# Side-chain substitutions in a minibinder against a bacterial adhesin E-like protein

The target is a bacterial surface-adhesin protein E-like domain-containing protein: MNKILPFLLISAFGINVATAANLVTMKEGGGQKFQIDKDSIEKKGQYDQVKIVVDYKSNQKTKNPKKGIITYNQMETILVLNCKNNSQSHERFTFYLNGNVEDTLANEKGYNFETDDSGMVEFICSKYI

The starting design is a 76-residue minibinder: MEELEKLLKELEKIDPKAAKSIKEIIKNKKNMSKKEVIFELIKNVPFVLPFKFLSDDDSLIDFYNRLLDVLYEVLD

The predicted pose of the binder on its target:
């Protein structure tokens, strides 16, 4: 194995937080893999929070108002769960391209909980909470 | 804006609730910072929609990517 630029791009220094976790696949298909970091589950007041990581087969785009278009193939979110009413919010998103942090977008406004109709919150709450 | 309305009509056929949510974000954007709008779009389009409709068919992710491209242009 070469120690050249790919090691620096994988950069254990830049991605240790995102890739060091024990990720378990929740759902996969359509060029995407949704994973949960079981060891990240912790109480957040009356809610629970957990790290969710999504891998994308093809590059995705997000927008930063100052930087412009950001390309990524992995998204990390700190999901905030209300298991009592099956709703969710988010603390932040972190976007990675080949293991490097490209951007982070934090919640600035307080939690805007939205009722989940995807099944994700129900699945996480019943299986891991 | 005209392409966005076309894409939202197509999304409405797939998931009328998601289409409504995106329309509300756009309608309310004048009361939000650009970061807040982008944050709410990310919660819906690249996160919830793909999880809800995950399949082996890549055509849905191509649709979501096109929708996001148009949404990001509207925010400029």

The site lies mostly on the target's strands. The binder's third helix crosses a largely nonpolar surface that includes target Phe34, Met75, His90, Phe93 and Leu105, bordered by acidic Glu108, Glu114 and Asp117. The binder loop that follows meets target Lys27 to Gly30, and the fourth helix runs past target Tyr56, Lys61 and Lys63.

Every structure and effect described here is computed, and none is measured. Each step makes its substitutions in the running best, which at first is the starting design.

## Step 1: Glu36Pro and Phe39Trp

With Glu36Pro and Phe39Trp, predicted affinity decreases sharply. Binder Phe39 originally rests against target His90, Phe93 and Leu105, while Glu36 grazes target Lys109. The variant cannot be placed reliably on the target. Proline may disrupt the third helix, or tryptophan may be too bulky.

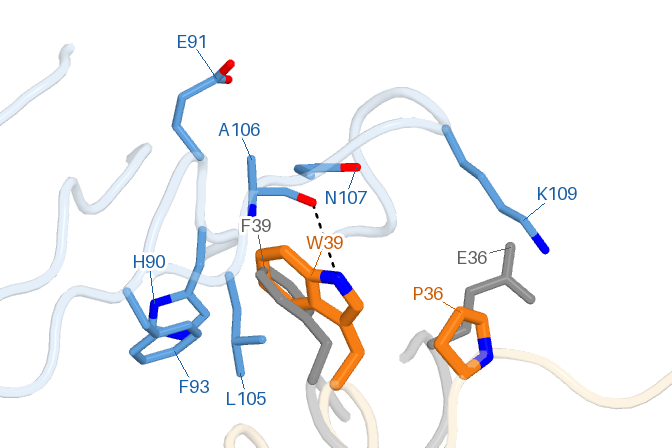
Phe39Trp and Glu36Pro near target His90, Phe93 and Lys109, with old side chains gray, new ones orange and target residues blue. Only one of the repeated predictions is pictured each time, with dashes for its possible hydrogen bonds; the text goes by what most predictions agree on, which may be fewer bonds.

## Step 2: Phe51Leu and Ile61Pro

Phe51Leu with Ile61Pro is computed to be strongly unfavorable. Binder Phe51 fits among target Met26, Lys27, Phe34, Ser118 and Met120, whereas leucine only brushes Ser118. In the fourth helix, proline trades isoleucine's contacts with target Gln32 and Tyr56 for Gly30. Either loss of packing could be responsible.

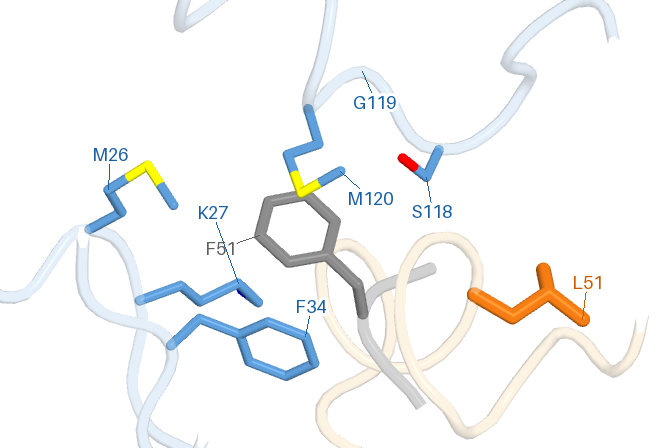
Phe51Leu beside target Met26, Phe34 and Met120.

## Step 3: Phe39Thr and Phe47Trp

Phe39Thr and Phe47Trp greatly reduce predicted binding. Binder Phe47 normally occupies a pocket that includes target Phe34, Met75, Thr77, His90 and Met120. No dependable model of the new complex emerges, but tryptophan might overfill this pocket, and threonine probably cannot cover the surface beneath binder Phe39.

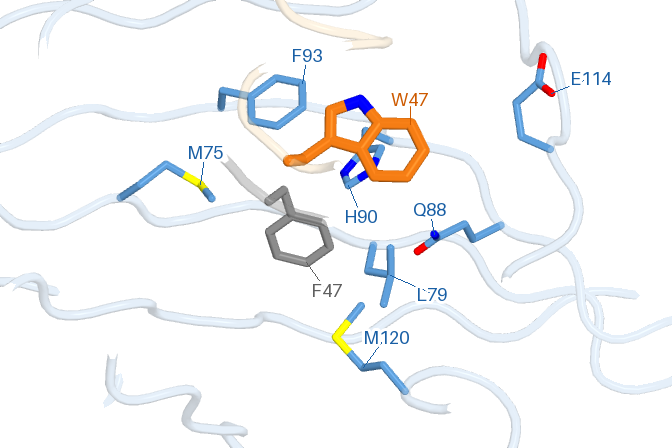
Phe47Trp near target Met75, His90 and Met120.

## Step 4: Lys34Gln and Leu54Ile

Lys34Gln and Leu54Ile increase predicted affinity, and this design becomes the running best. Binder residue 34 still touches target Pro65, and loop residue 54 still lies against target Lys27, Glu28, Gly29 and Phe34. These unchanged contacts do not explain the gain.

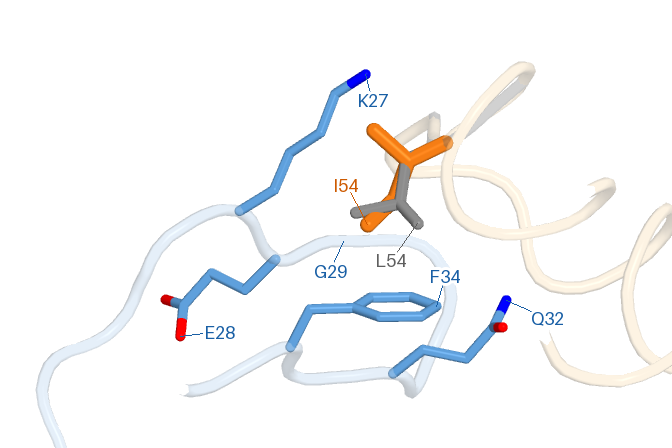
Leu54Ile beside target Lys27, Gly29 and Phe34.

## Step 5: Pro50Leu and Ser55Tyr

After Pro50Leu and Ser55Tyr, predicted binding is reduced. Leucine keeps proline's contact with target Gln32 but loses Phe34. Tyrosine leans on target Lys27 and gives up serine's backbone-to-backbone hydrogen bond with target Gly30, suggesting that the binder loop has shifted.

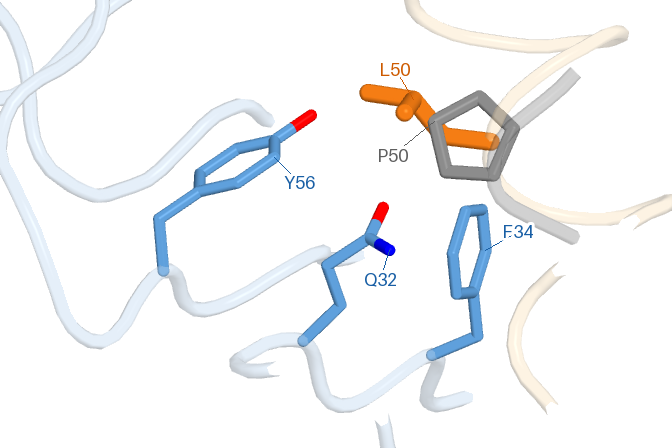
Pro50Leu near target Gln32, Phe34 and Tyr56.

## Step 6: Gln34Val and Phe47Glu

Gln34Val and Phe47Glu bring a large decrease in predicted affinity. Valine preserves the contact with target Pro65. Glutamate, however, leaves the phenylalanine's pocket and merely skims target Gln32 and Tyr56, plausibly because burying a charge among nonpolar side chains is costly.

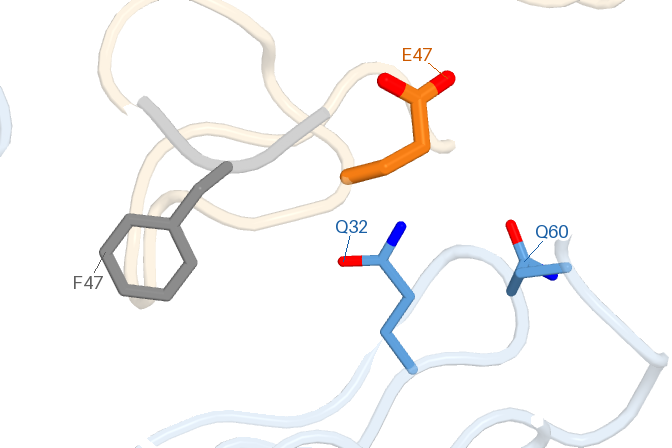
Phe47Glu near target Gln32 and Gln60, with the old binder overlaid on the new pose.

## Step 7: Phe51Leu and Ile54Asn

Pairing Phe51Leu with Ile54Asn reduces predicted binding severely. Leucine again fails to reach target Phe34 and Met120, and the hydrogen bond from the binder backbone to target Lys27 disappears. Polar asparagine retains only a glancing contact with that lysine, so both positions give up packing.

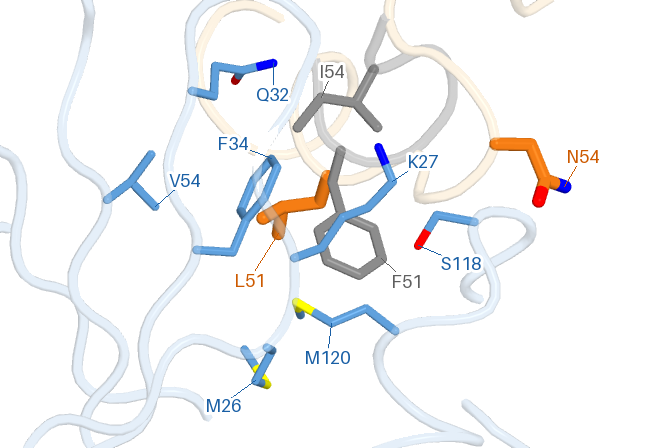
Phe51Leu and Ile54Asn near target Lys27, Phe34 and Met120.

## Step 8: Glu36Gln and Ile61Leu

Glu36Gln with Ile61Leu is computed to be favorable, and both are carried forward. Binder Glu36 sits near the similarly charged target Glu108. Neutral glutamine probably relieves that repulsion, and it hydrogen-bonds to target Asn107 and the Glu108 backbone. Leucine may also contribute, keeping target Gln32 and Tyr56 while exchanging Gln60 for Gly31.

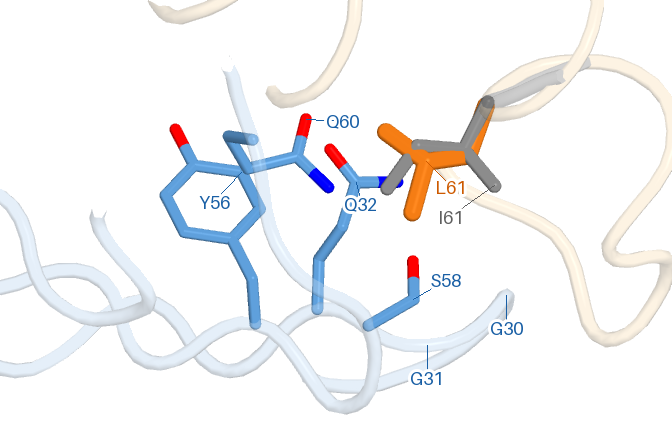
Ile61Leu beside target Gly31, Gln32 and Tyr56.

## Step 9: Phe39Met and Phe47Ile

With Phe39Met and Phe47Ile, predicted affinity decreases steeply. Methionine stays on target Phe93 and Leu105 but loses His90, Glu91 and Arg92. Isoleucine reaches only Met75 and Phe93 in the target pocket. Hydrophobicity alone seems insufficient to replace this pair of broad, flat rings.

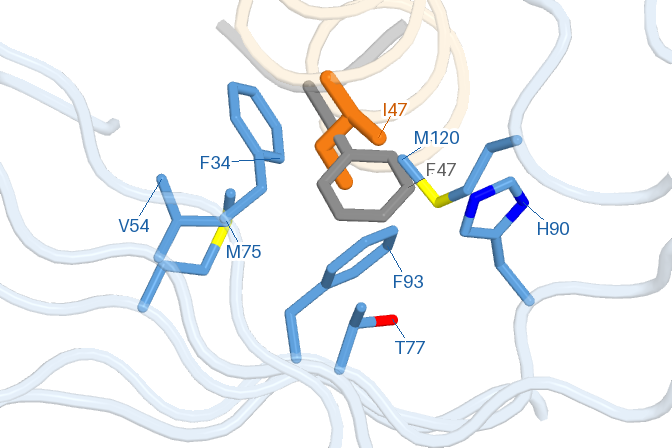
Phe47Ile among target Phe34, Met75 and Phe93.

## Step 10: Phe47Ala and Ile54Leu

Phe47Ala and Ile54Leu reduce predicted binding. Alanine's methyl group scarcely reaches target Phe34 and Met75, presumably leaving the pocket mostly empty. The restored leucine in the binder loop holds only target Lys27, losing Glu28, Gly29 and Phe34.

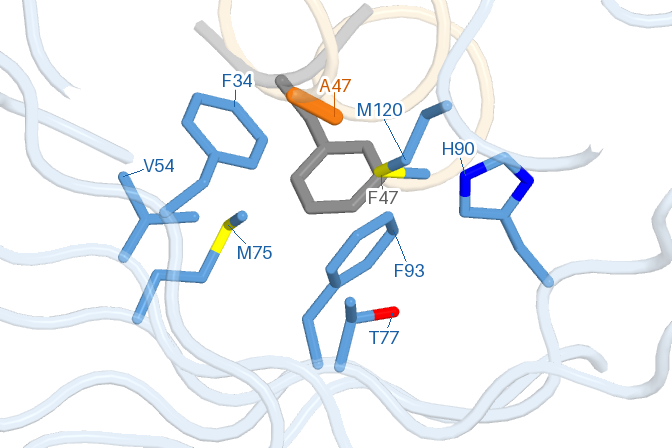
Phe47Ala among target Phe34, Met75 and His90.

## Step 11: Lys52Pro and Ile54Leu

The combination of Lys52Pro and Ile54Leu is computed to be unfavorable. Proline removes the lysine's salt bridge to target Asp117, and binder Leu54 makes no consistent contact. Since leucine does pack here in the starting design, proline may be displacing the loop from the end of the helix.

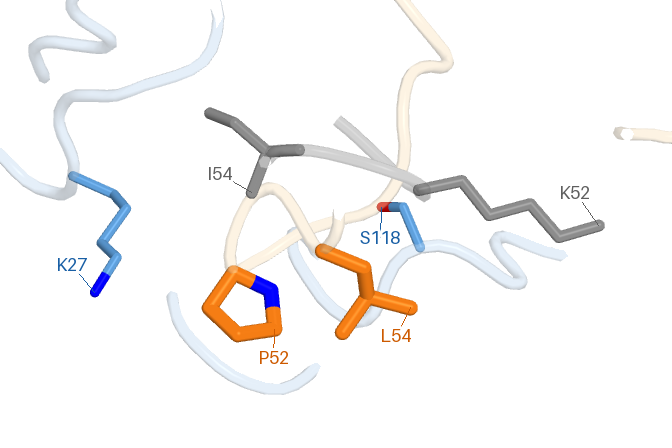
Ile54Leu and Lys52Pro near target Lys27 and Ser118, with the old binder overlaid on the new pose.

## Step 12: Lys35Glu and Pro50Gly

With Lys35Glu and Pro50Gly, predicted binding is improved, giving a new running best. The local contacts do not show why: glutamate loses target Leu105 and sits near acidic Glu108, while glycine only grazes target Gln32 and Phe34. A small repositioning may help, since binder Ile54 now reaches target Gln32 and binder Asn65 hydrogen-bonds to target Gln60.

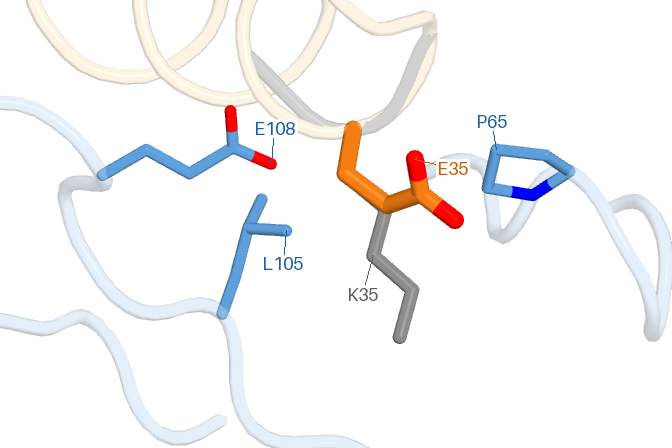
Lys35Glu near target Pro65, Leu105 and Glu108.

## Step 13: Ile38Trp and Asp69Phe

Ile38Trp and Asp69Phe decrease predicted affinity substantially. Tryptophan keeps target Lys63 and Leu105 and adds Pro65, but neighboring binder Ile42 loses target Thr62. Phenylalanine touches target Lys61 without replacing aspartate's salt bridge to it. Crowding, the lost charge pair or both may be to blame.

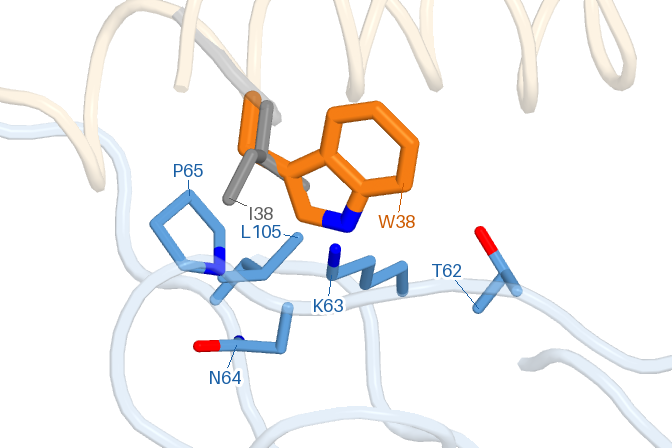
Ile38Trp beside target Lys63, Pro65 and Leu105.

## Step 14: Ser33Ala and Lys43Arg

Ser33Ala with Lys43Arg is computed to be highly unfavorable. Alanine cannot make serine's hydrogen bond to target Glu108, and binder Gln36 also loses its hold on that residue. Arginine stays against target His90 and Phe93 but, despite keeping the positive charge, lacks lysine's salt bridge to target Glu114.

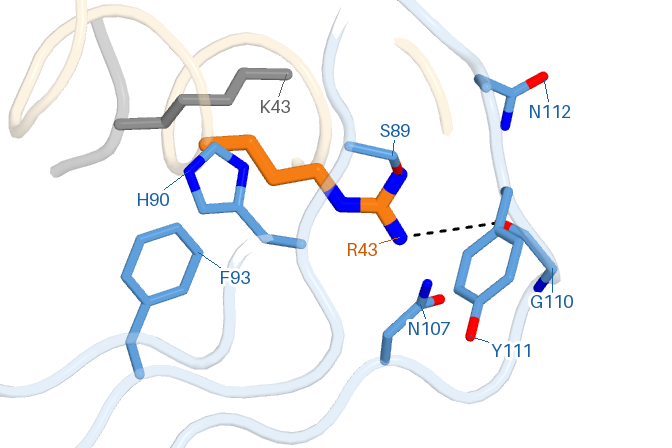
Lys43Arg near target His90, Phe93 and Asn112.

## Step 15: Gln36Trp and Gly50His

Gln36Trp and Gly50His leave predicted binding greatly reduced. Tryptophan rests on target Lys109 and forfeits glutamine's hydrogen bonds to target Asn107 and Glu108. Histidine gains hydrogen bonds to target Gln32 and Tyr56, a reminder that new contacts need not make a design better overall.

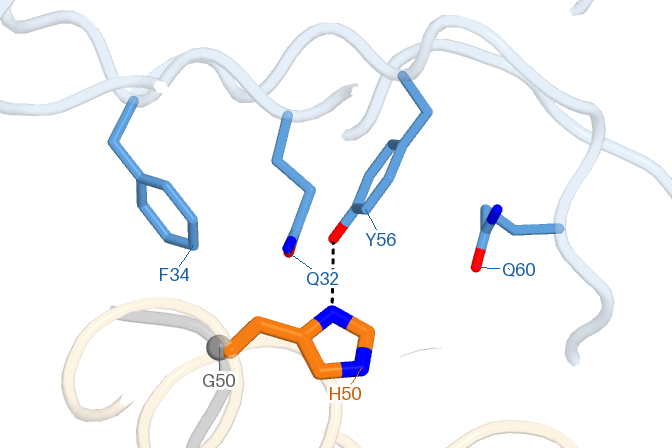
Gly50His beside target Gln32, Phe34 and Tyr56.

## Step 16: Gln34Lys and Gly50Asp

Following Gln34Lys and Gly50Asp, predicted affinity decreases sharply. The direct contacts offer little explanation, as lysine still meets target Pro65 and aspartate only skims target Gln32 and Phe34. A carboxylate may be poorly hydrated here, and elsewhere binder Phe47 loses target Phe93.

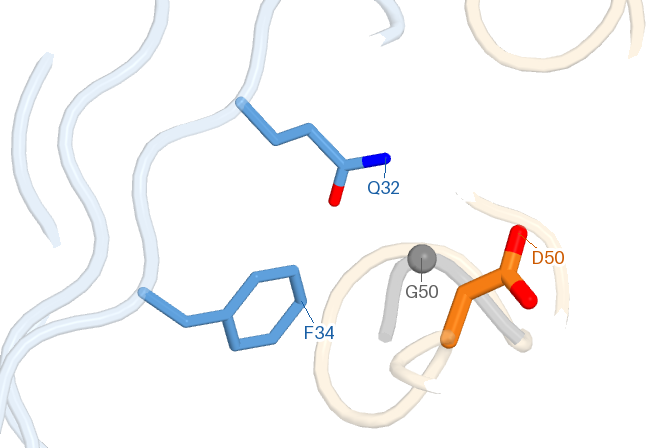
Gly50Asp near target Gln32 and Phe34.

## Step 17: Phe39Val and Phe47Val

Phe39Val together with Phe47Val is computed to be unfavorable. Binder Val39 retains only target Leu105, and binder Val47 only target His90. These short, branched side chains appear unable to span the surfaces that the rings cover.

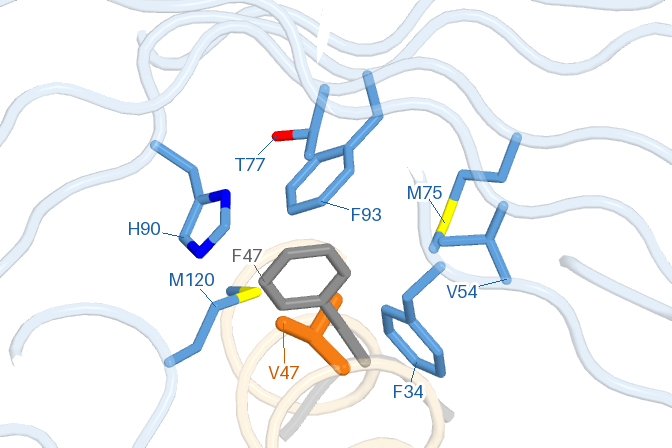
Phe47Val among target Met75, His90 and Phe93.

## The resulting design

The overall best is the design from step 12, which carries Lys34Gln, Lys35Glu, Glu36Gln, Pro50Gly, Leu54Ile and Ile61Leu. Its predicted binding is greatly improved over the start, and its interface is modelled with confidence.

Its sequence is: MEELEKLLKELEKIDPKAAKSIKEIIKNKKNMSQEQVIFELIKNVPFVLGFKFISDDDSLLDFYNRLLDVLYEVLD

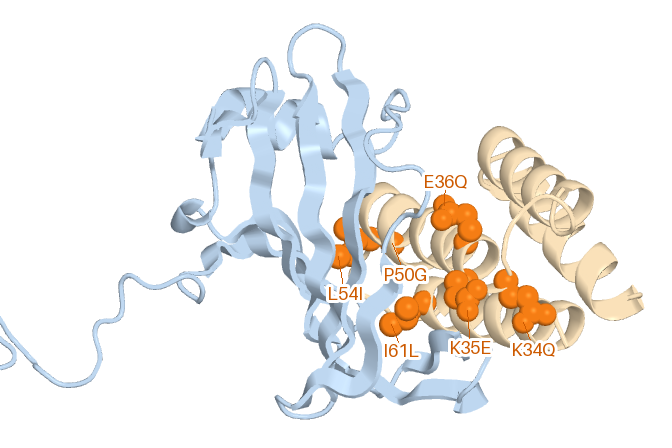
The final complex, with the target pale blue, the binder pale orange and side chains that differ from the start as orange spheres.

## What this target wants from a binder

Because the substitutions come in pairs, preferences at single positions are inferences. The predictions favor phenylalanines at binder positions 39, 47 and 51 to carry the interface. The first covers target His90, Phe93 and Leu105, the second fills the pocket around target Met75, and the third lies by target Met26 and Met120. Every variant that replaces one, with a larger or smaller residue, has lower predicted affinity.

Around this core, the predictions favor aliphatic Ile38, Ile54 and Leu61 in the binder, and a small Gly50 in company with Glu35. At the acidic rim, they favor hydrogen-bonding binder Ser33 and Gln36 by target Glu108, and binder Lys43 and Lys52 opposite target Glu114 and Asp117. Binder Asp69 supplies a matching charge for target Lys61.

The predictions argue against new prolines in the contacting helices, tryptophans along the third helix, acidic residues at binder positions 47 and 50, and substitutions that loosen the binder loop from target Lys27 to Gly30.